Mutating an antibody Fv against a plasmid stabilization protein

The target is a plasmid stabilization protein from Elstera cyanobacteriorum: MGLAHRLLIRPVAETDLATLGDYLAARYGETVALGALSKIEHVAALITETPQLGRSLDEILQGIRCFPCGPSLIFYQVTDTAVDIVRVLDARRDWIKLLLSAL

The starting Fv, with each chain numbered sequentially: VH: QVQLVQSGAEVKKPGASVKLSCKASGYTFTSHGMNWVRQAPGQGLEWIGRIDPEYGETSYAQKFQGRATLTADESTSTAYMELSSLRSEDTAVYFCARLNLGTGPNWIHYWGQGTLVTVSS VL: DIQMTQSPSSLSASVGDRVTITCRASQSIADLLNWYQQKPGKAPKLLIYAASNLQSGVPSRFSGSGSGTDFTLTISSLQPEDFATYYCQQSLSIKLTFGQGTKVEIK

Predicted starting complex, target first:
């Protein structure tokens, strides 16, 4: 028995997901896009149940953790009560620059 | 088994261009970025640039901006590096090197065997 | 761009010696530093990733430490096959940069 964390998604992370969905739908079709977004939703739920899953990147940004989902990296912070999804970025892009700019 | 097999040695004159290839196998080509690194005789490693095969995005070291062109062909799983306006100081071994994916930092574990480019009159 | 400075540029050592190589970044790179070994005519070989993680198949005599700007590669007991050039490389930026290298030679 332990305290459940609630899942929060920052507005910029919502934009990240929408941008990803639009890109995948245009390039690979709606079924692929929905599948990828569904996988991210599932992994976010897993992170909420087990917040320590992601690798800590404290020295880059205090309190940030990172967990992969396919080519995407899910960046999040953990409080006593919540898992806060900060960004969802492609690992192949300049994600450190993008992550730091969101703050 | 990840492999990166590079094209053979080249001999070029100053002012020419060279286009090197790096054929990848053992993984999904678009899932990892490809770096190019060179090493002049007796010198250290010098990063040239990187291509992301999924998006076609490129990034170059400032020294090579405008001279180096990175491309990728998904249908053949092959990355290319073209260097124009060659000079004798471009004589080097050129490596392709696959970027790893992971949680956080990217590192390079897989390197091609290297291609020697000799630029001489 | 992030500059990486290795020290020393070269060193001479005997089999069995403890060897220490340092690398300094021009700005904090957290633990995003890798170490490579290269022998003449060969591609570099990854030894250590993320400052302190030993790559699979690399002997345990190799270790890495450091965070922020200052990093160290240590070979606890130098072996004949360890005579090579060693490079650090930062991966905070997608524009990768390498240290200038440290040549480890037979004394």
């Amino acid at each position: 028995m332990g305290l459940a964390h609630r899942l929060l998604i920052r507005p910029v992370a919502e934009t990240d997901l929408a941008t990803l969905g639009d890109y995948l739908a245009a390039r690979y079709g709606e079924t692929v896009a929905l599948g990828a977004l569904s996988k991210i939703e599932h992994v976010a739920a897993l992170i909420t149940e087990t917040p320590q899953l992601g690798r800590s990147l404290d020295e880059i940004l205090q309190g940030i953790r990172c967990f992969p989902c396919g080519p995407s990296l899910i960046f999040y912070q953990v409080t006593d009560t919540a898992v806060d999804i900060v960004r969802v970025l492609d690992a192949r892009r300049d994600w450190i620059k993008l992550l730091l700019s969101a703050l | 088994q990840v492999q990166l097999v590079q094209s053979g040695a080249e001999v070029k004159k100053p002012g020419a261009s060279v286009k090197l290839s790096c054929k990848a196998s053992g993984y999904t080509f678009t899932s990892h970025g490809m770096n190019w690194v060179r090493q002049a005789p007796g010198q250290g490693l010098e990063w040239i640039g990187r291509i992301d095969p999924e998006y076609g995005e490129t990034s170059y070291a400032q020294k090579f901006q405008g001279r180096a062109t990175l491309t990728a062909d998904e249908s053949t799983s092959t990355a290319y590096m073209e260097l124009s306006s060659l000079r004798s100081e471009d004589t080097a071994v050129y490596f392709c090197a696959r970027l790893n994916l992971g949680t956080g930092p990217n590192w390079i574990h897989y390197w091609g065997q290297g291609t020697l480019v000799t630029v001489s009159s | 761009d992030i500059q990486m400075t290795q020290s020393p540029s070269s060193l001479s050592a005997s089999v069995g010696d403890r060897v220490t190589i340092t690398c300094r970044a021009s700005q904090s790179i957290a633990d995003l530093l890798n170490w490579y070994q290269q022998k003449p005519g060969k591609a570099p070989k990854l030894l250590i990733y993320a400052a302190s993680n030993l790559q699979s198949g690399v002997p345990s005599r190799f270790s890495g430490s450091g965070s922020g700007t200052d990093f160290t590669l240590t070979i606890s007991s130098l072996q004949p096959e360890d005579f090579a050039t060693y490079y650090c490389q930062q991966s905070l930026s997608i524009k990768l940069t390498f240290g200038q290298g440290t040549k480890v030679e037979i004394k």

All structures and binding outcomes here are predictions, with no laboratory measurements behind them.

Variant 1. With aspartate in place of heavy-chain Glu57, predicted affinity rose over the starting design. This CDR-H2 residue kept its salt bridge to target Arg93 but no longer lay against that side chain. The shorter acid may have held the charge pair with less flexibility to lose. It became the current lead.

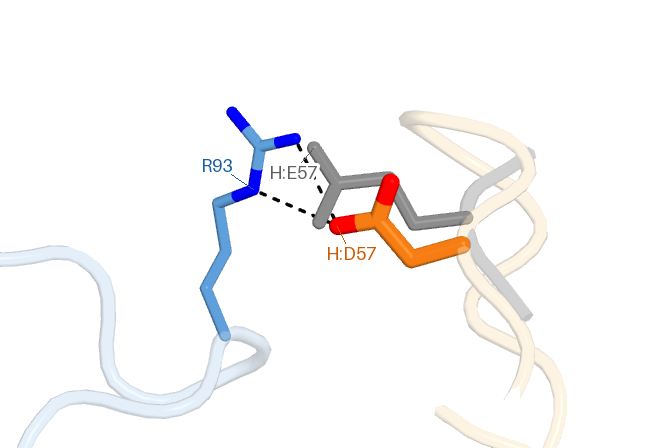
Heavy-chain Glu57 to aspartate beside target Arg93, with the old side chain gray, the new one orange and the target blue. Each close-up shows one of several predicted models, with close polar atoms joined by dashes; the text goes by what most predictions agree on, which may be fewer bonds.

Variant 2. Tyrosine in place of heavy-chain Glu54 was expected to hurt badly, and no reliable complex emerged. The glutamate had hydrogen-bonded to target Tyr23 and Tyr28, paired with Arg27 and rested against Arg92. A bulky, neutral ring probably could not reproduce that network.

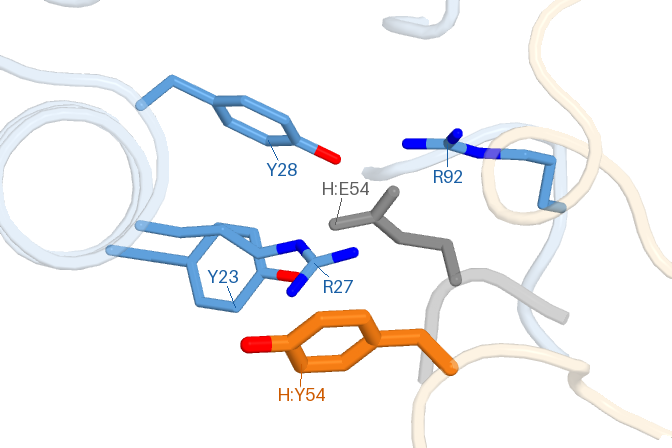
Tyrosine at heavy-chain 54, overlaid on the earlier pose near target Tyr23, Arg27, Tyr28 and Arg92.

Variant 3. Threonine in place of heavy-chain Ser31, with lysine in place of heavy-chain Tyr55, came out far behind in the prediction and could not be docked reliably. Ser31 had only grazed target Arg92, whereas Tyr55 had lain against target Tyr23, Asp90 and Arg93, hydrogen-bonding to Asp90. Trading that ring for a positive charge near arginines seemed the likelier culprit.

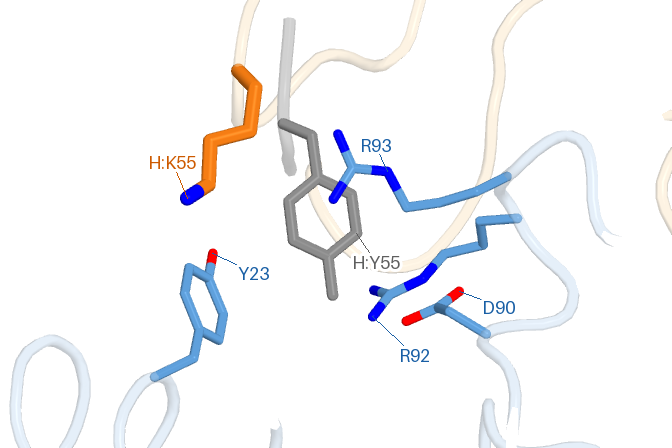
Lysine at heavy-chain 55, overlaid on the earlier pose near target Tyr23, Asp90, Arg92 and Arg93.

Variant 4. The heavy chain received tyrosine in place of Asp52, tryptophan in place of Gly104 and glutamate in place of Pro105. Predicted affinity fell sharply, leaving no dependable binding mode. The original residues had made only glancing contacts, Asp52 with target Arg92 and the CDR-H3 pair around target Arg55. Crowding or altered loop shape could have been responsible.

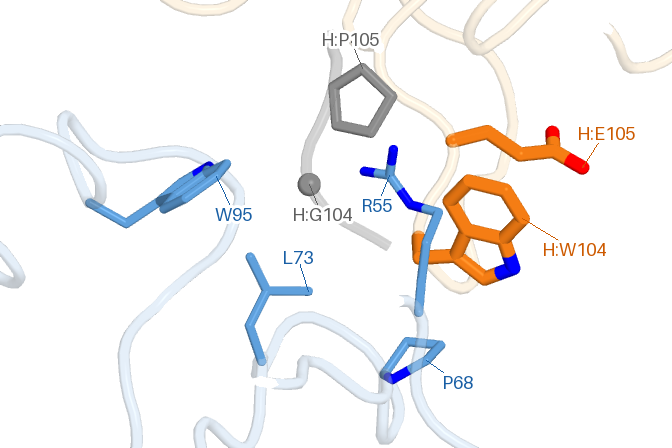
Tryptophan and glutamate at heavy-chain 104 and 105, overlaid on the earlier pose near target Arg55, Pro68, Leu73 and Trp95.

Variant 5. Tryptophan in place of heavy-chain Tyr55, glycine in place of heavy-chain Leu101 and glutamate in place of light-chain Ser28 had a strongly negative predicted effect. No trustworthy structure resulted. The mutations removed the hydroxyl bonded to target Asp90, the leucine touching target Ala91 and the serine bonded to target Glu59, which a new acid might repel. Any could have contributed.

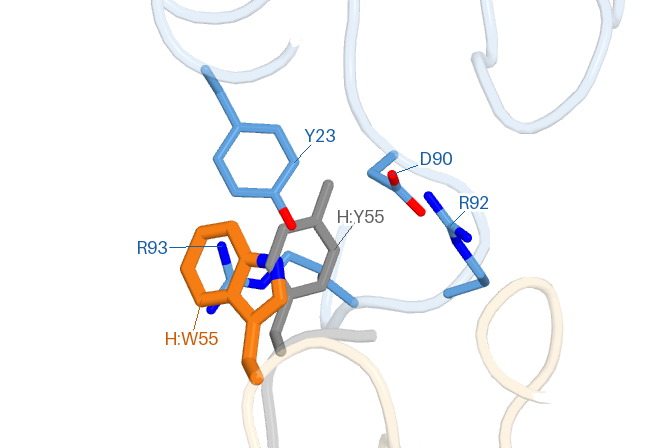
Tryptophan at heavy-chain 55, overlaid on the earlier pose near target Tyr23, Asp90, Arg92 and Arg93.

Variant 6. Threonine in place of heavy-chain Ser31 and leucine in place of heavy-chain Gly104 left predicted affinity about level, so neither was kept. Threonine skimmed target Arg92 as serine had. Leucine reached target Ala91, while heavy-chain Thr103 shifted from target Phe67 and Pro68 to Leu73. Threonine's apparent harmlessness pointed further toward the lysine in variant 3.

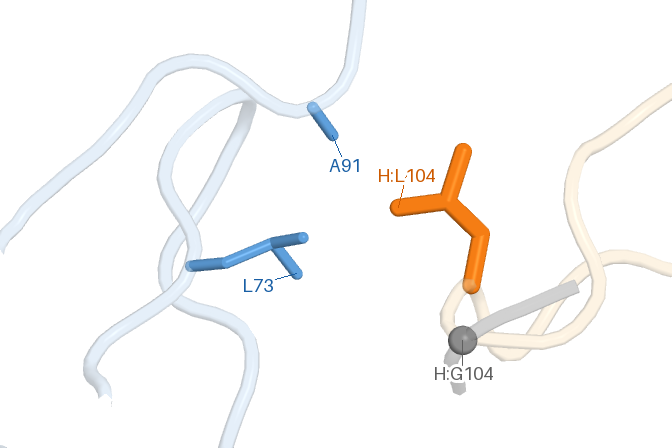
Leucine at heavy-chain 104 near target Leu73 and Ala91, with the old binder overlaid on the new pose.

Variant 7. Arginine in place of heavy-chain Glu54, plus tryptophan in place of light-chain Ala50, was expected to hurt severely and gave no credible complex. Ala50 had merely brushed target Arg55. As in variant 2, the acid paired with target Arg27 was gone, and its replacement would probably repel that arginine, although the tryptophan may also have interfered.

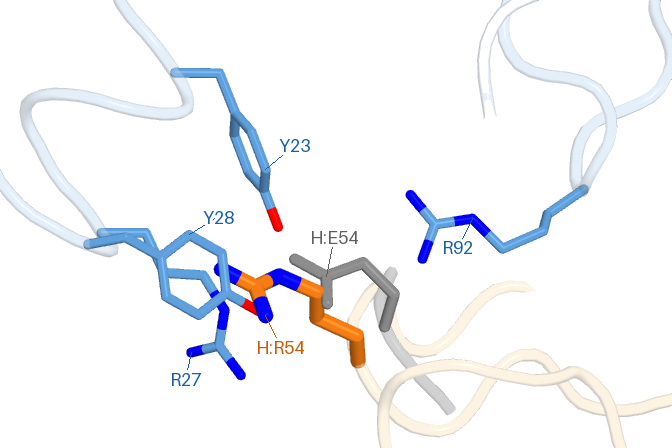
Arginine at heavy-chain 54, overlaid on the earlier pose near target Tyr23, Arg27, Tyr28 and Arg92.

Variant 8. With glutamine in place of heavy-chain Arg50 and phenylalanine in place of light-chain Leu92, predicted affinity dropped steeply and the binding mode became uncertain. Arg50 had hydrogen-bonded to the backbone of target Arg92, and Leu92 had nestled against target Ile60 and Ile96. Glutamine may have been too short, or the ring too wide.

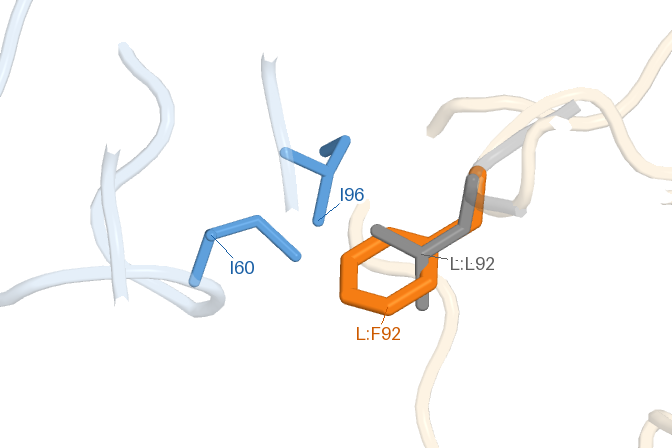
Phenylalanine at light-chain 92, overlaid on the earlier pose near target Ile60 and Ile96.

Variant 9. Aspartate in place of heavy-chain His109 and phenylalanine in place of light-chain Leu32 came out ahead in the prediction. Position 109 had no lasting target contact either way. Leu32 had just grazed target Arg55, but the ring settled against hydrophobic target Leu57, Trp95 and Ile96. That plausibly explained the gain, though it was not tested alone. Both mutations entered the current lead.

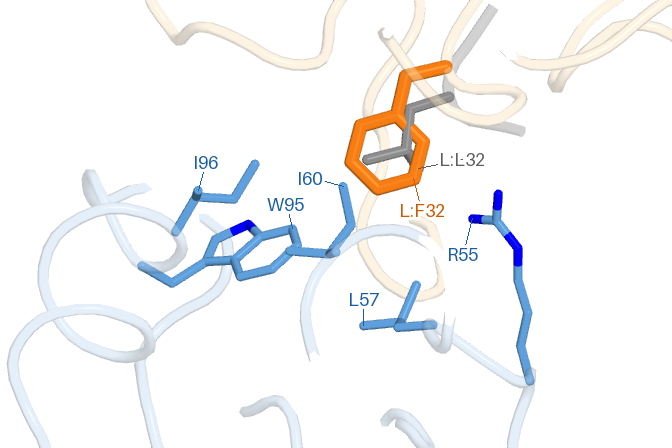
Phenylalanine at light-chain 32 among target Arg55, Leu57, Ile60, Trp95 and Ile96.

Variant 10. Valine in place of both heavy-chain Leu101 and Thr103 made little predicted difference, and the current lead stood. Val101 added target Ala91 to its Arg92 contact, and Val103 added target Cys66 and Phe67. Losses elsewhere, including light-chain contacts with target Leu57 and Ile60, may have cancelled these gains.

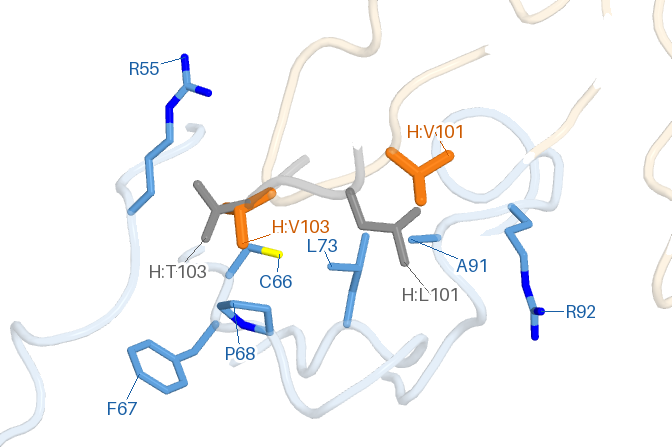
Valines at heavy-chain 101 and 103 near target Arg55, Cys66, Phe67, Pro68, Leu73, Ala91 and Arg92.

Variant 11. For alanine in place of heavy-chain Gly104 with serine in place of light-chain Asp31, the predicted effect was negative. Alanine leaned on target Trp95 where glycine had made a backbone hydrogen bond. Serine reduced the salt bridge with target Arg55 to a hydrogen bond, and heavy-chain Thr103 lost its backbone bond to that arginine. Weaker pairing with Arg55 was a plausible cause.

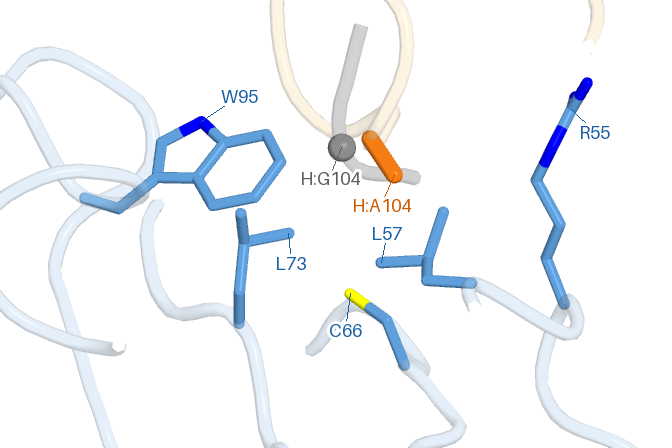
Alanine at heavy-chain 104 near target Arg55, Leu57, Cys66, Leu73 and Trp95.

Variant 12. Alanine in place of heavy-chain Gly104, now with methionine in place of heavy-chain Asn106, roughly tied the current lead in the prediction and was not adopted. Alanine touched target Leu73 and Trp95 and bonded to Arg55 through the backbone. Position 106 stayed at the fringe of target Ala91. This suggested that variant 11 had suffered mainly from losing light-chain Asp31.

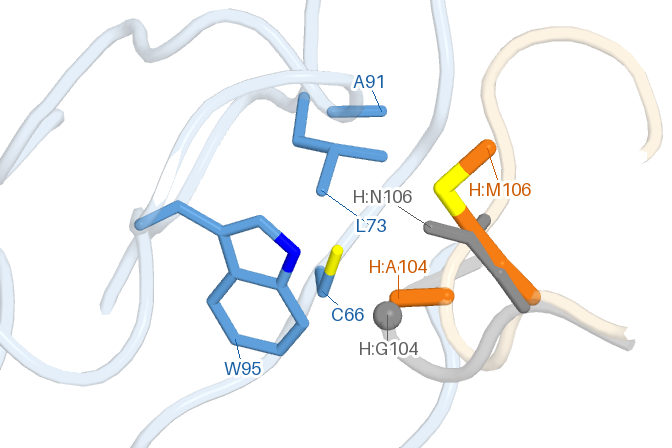
Alanine and methionine at heavy-chain 104 and 106 near target Cys66, Leu73, Ala91 and Trp95.

Variant 13. Glutamate in place of heavy-chain Asp57 and isoleucine in place of heavy-chain Gly104 left predicted affinity essentially unchanged, and the current lead remained. Glutamate retained the bridge to target Arg93. Isoleucine met target Cys66, Leu73 and Trp95, but backbone bonds to Trp95 and Arg55 disappeared. It may have offset a cost from undoing variant 1.

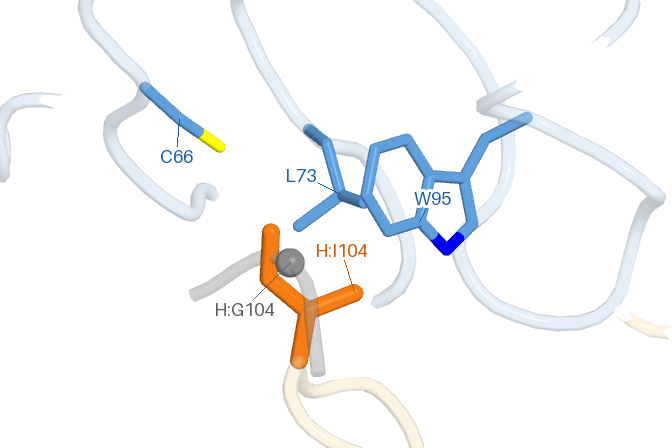
Isoleucine at heavy-chain 104 against target Cys66, Leu73 and Trp95.

Variant 14. Phenylalanine in place of light-chain Ala30 was expected to hurt. The ring extended the contact from target Glu59 to Ile60, but light-chain Ser67 lost its hydrogen bond to Glu59 and light-chain Leu92 lost touch with Ile60. The rigid ring apparently displaced useful neighbors.

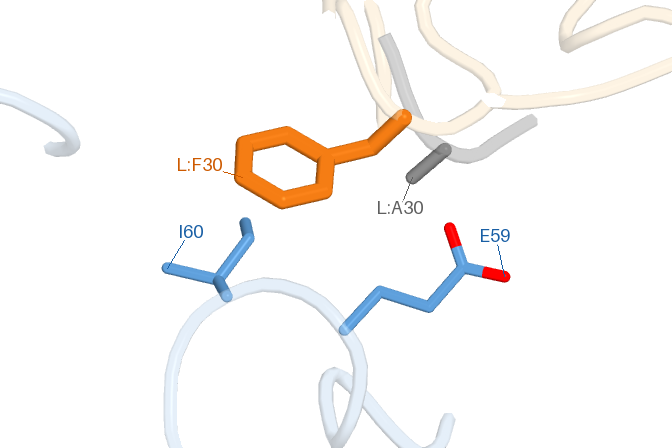
Phenylalanine at light-chain 30 beside target Glu59 and Ile60.

Variant 15. Predicted affinity fell with methionine in place of heavy-chain Gly102. Glycine had skimmed target Leu73, and methionine only brushed target Pro68. Heavy-chain Thr103 lost its backbone bond to target Arg55, and light-chain contacts shifted. The loop may have needed glycine's flexibility.

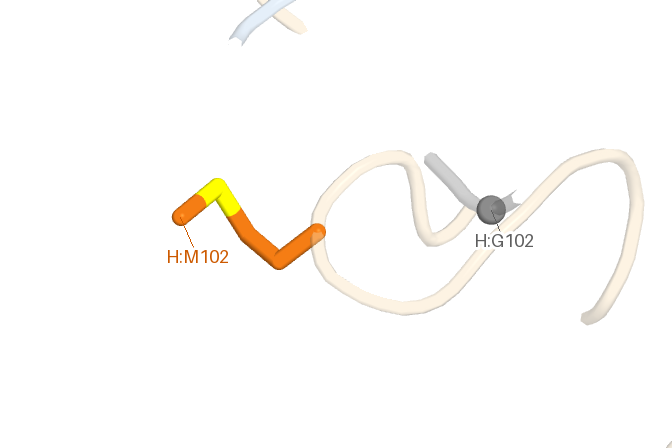
Methionine at heavy-chain 102, with the old binder overlaid on the new pose and no target residue close enough to draw.

Variant 16. Glycine in place of heavy-chain Ser31 and serine in place of heavy-chain Tyr55 came out behind in the prediction. Position 31 remained marginal to target Arg92. Ser55 scarcely reached target Tyr23 and lost Asp90 and Arg93. Every variant replacing Tyr55 had now fared worse, suggesting that its ring and hydroxyl mattered, though it was never mutated alone.

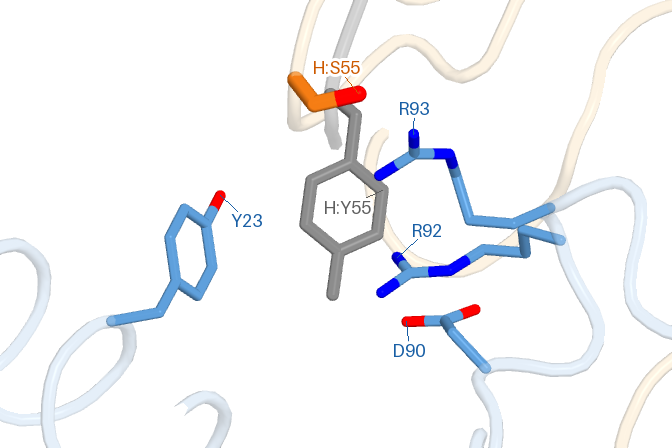
Serine at heavy-chain 55 near target Tyr23, Asp90, Arg92 and Arg93.

Variant 17. With proline in place of both heavy-chain Gly33 and Leu101, and methionine in place of light-chain Ala30, predicted affinity rose sharply. Pro33 created a contact with target Arg92, Pro101 touched both Ala91 and Arg92, and heavy-chain Glu54 gained a salt bridge to Arg92. Met30 spanned target Glu59 and Ile60, perhaps more pliably than phenylalanine had. The prolines may have stiffened their loops into a fitting shape, but individual credit could not be assigned. All three joined the current lead.

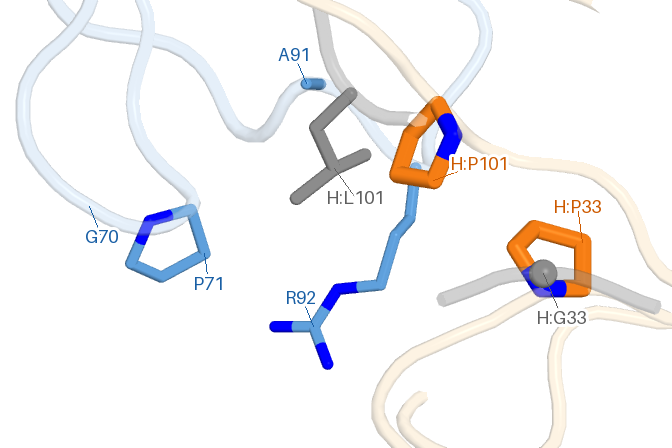
Prolines at heavy-chain 33 and 101 near target Gly70, Pro71, Ala91 and Arg92.

Variant 18. Glutamate in place of heavy-chain Asp57 and leucine in place of heavy-chain Pro101 had a negative predicted effect. The bridge to target Arg93 and the contacts with target Ala91 and Arg92 all survived, so contacts did not explain the decline. Either reversal could have restored unhelpful flexibility.

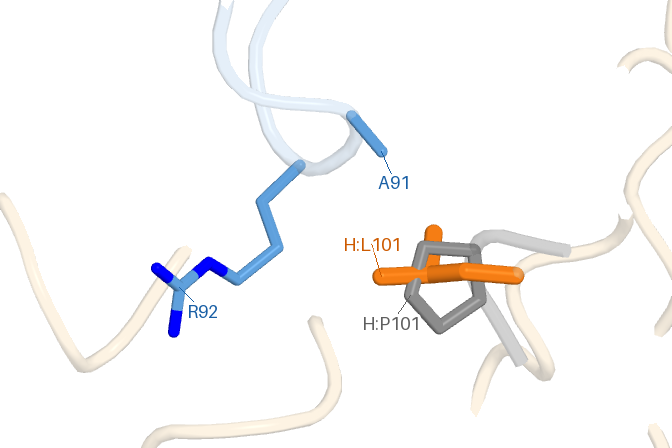
Leucine at heavy-chain 101 beside target Ala91 and Arg92.

Variant 17 was the best design, far ahead of the start in predicted affinity and with a confidently modelled interface. It carried heavy-chain Pro33, Asp57, Pro101 and Asp109, and light-chain Met30 and Phe32.

Its sequence: VH: QVQLVQSGAEVKKPGASVKLSCKASGYTFTSHPMNWVRQAPGQGLEWIGRIDPEYGDTSYAQKFQGRATLTADESTSTAYMELSSLRSEDTAVYFCARLNPGTGPNWIDYWGQGTLVTVSS VL: DIQMTQSPSSLSASVGDRVTITCRASQSIMDFLNWYQQKPGKAPKLLIYAASNLQSGVPSRFSGSGSGTDFTLTISSLQPEDFATYYCQQSLSIKLTFGQGTKVEIK

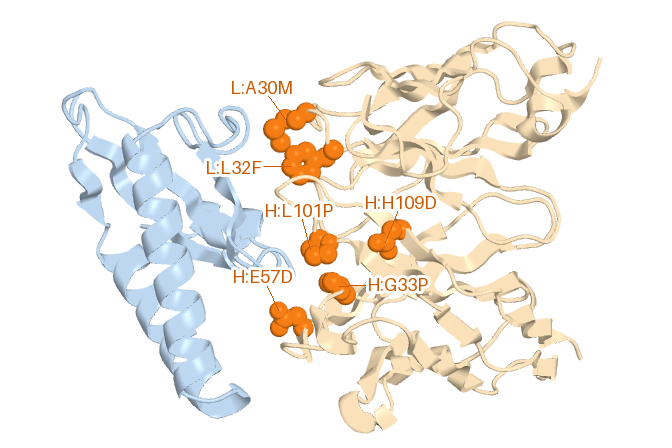
The final complex, with the target pale blue, the binder pale orange and side chains differing from the start as orange spheres.

The predictions favored acids facing this target's arginines: heavy-chain Glu54 at Arg27 and Arg92, heavy-chain Asp57 at Arg93, and light-chain Asp31 at Arg55. They also favored keeping heavy-chain Tyr55 against target Tyr23 and Asp90, and probably heavy-chain Arg50 on the backbone of target Arg92. Compact prolines at heavy-chain 33 and 101 appeared to suit the surface around that arginine. In the light chain, the preferred combination put an aromatic ring at 32 against target Trp95, leucine at 92 against target Ile96 and a flexible hydrophobic side chain at 30 over target Glu59 and Ile60.

The predictions argued against replacing heavy-chain Glu54, Tyr55 or Gly102, and against phenylalanine at light-chain 30. Aliphatic side chains at heavy-chain 103 and 104 added contacts without a net predicted gain, a reminder to weigh each new contact against those it displaces.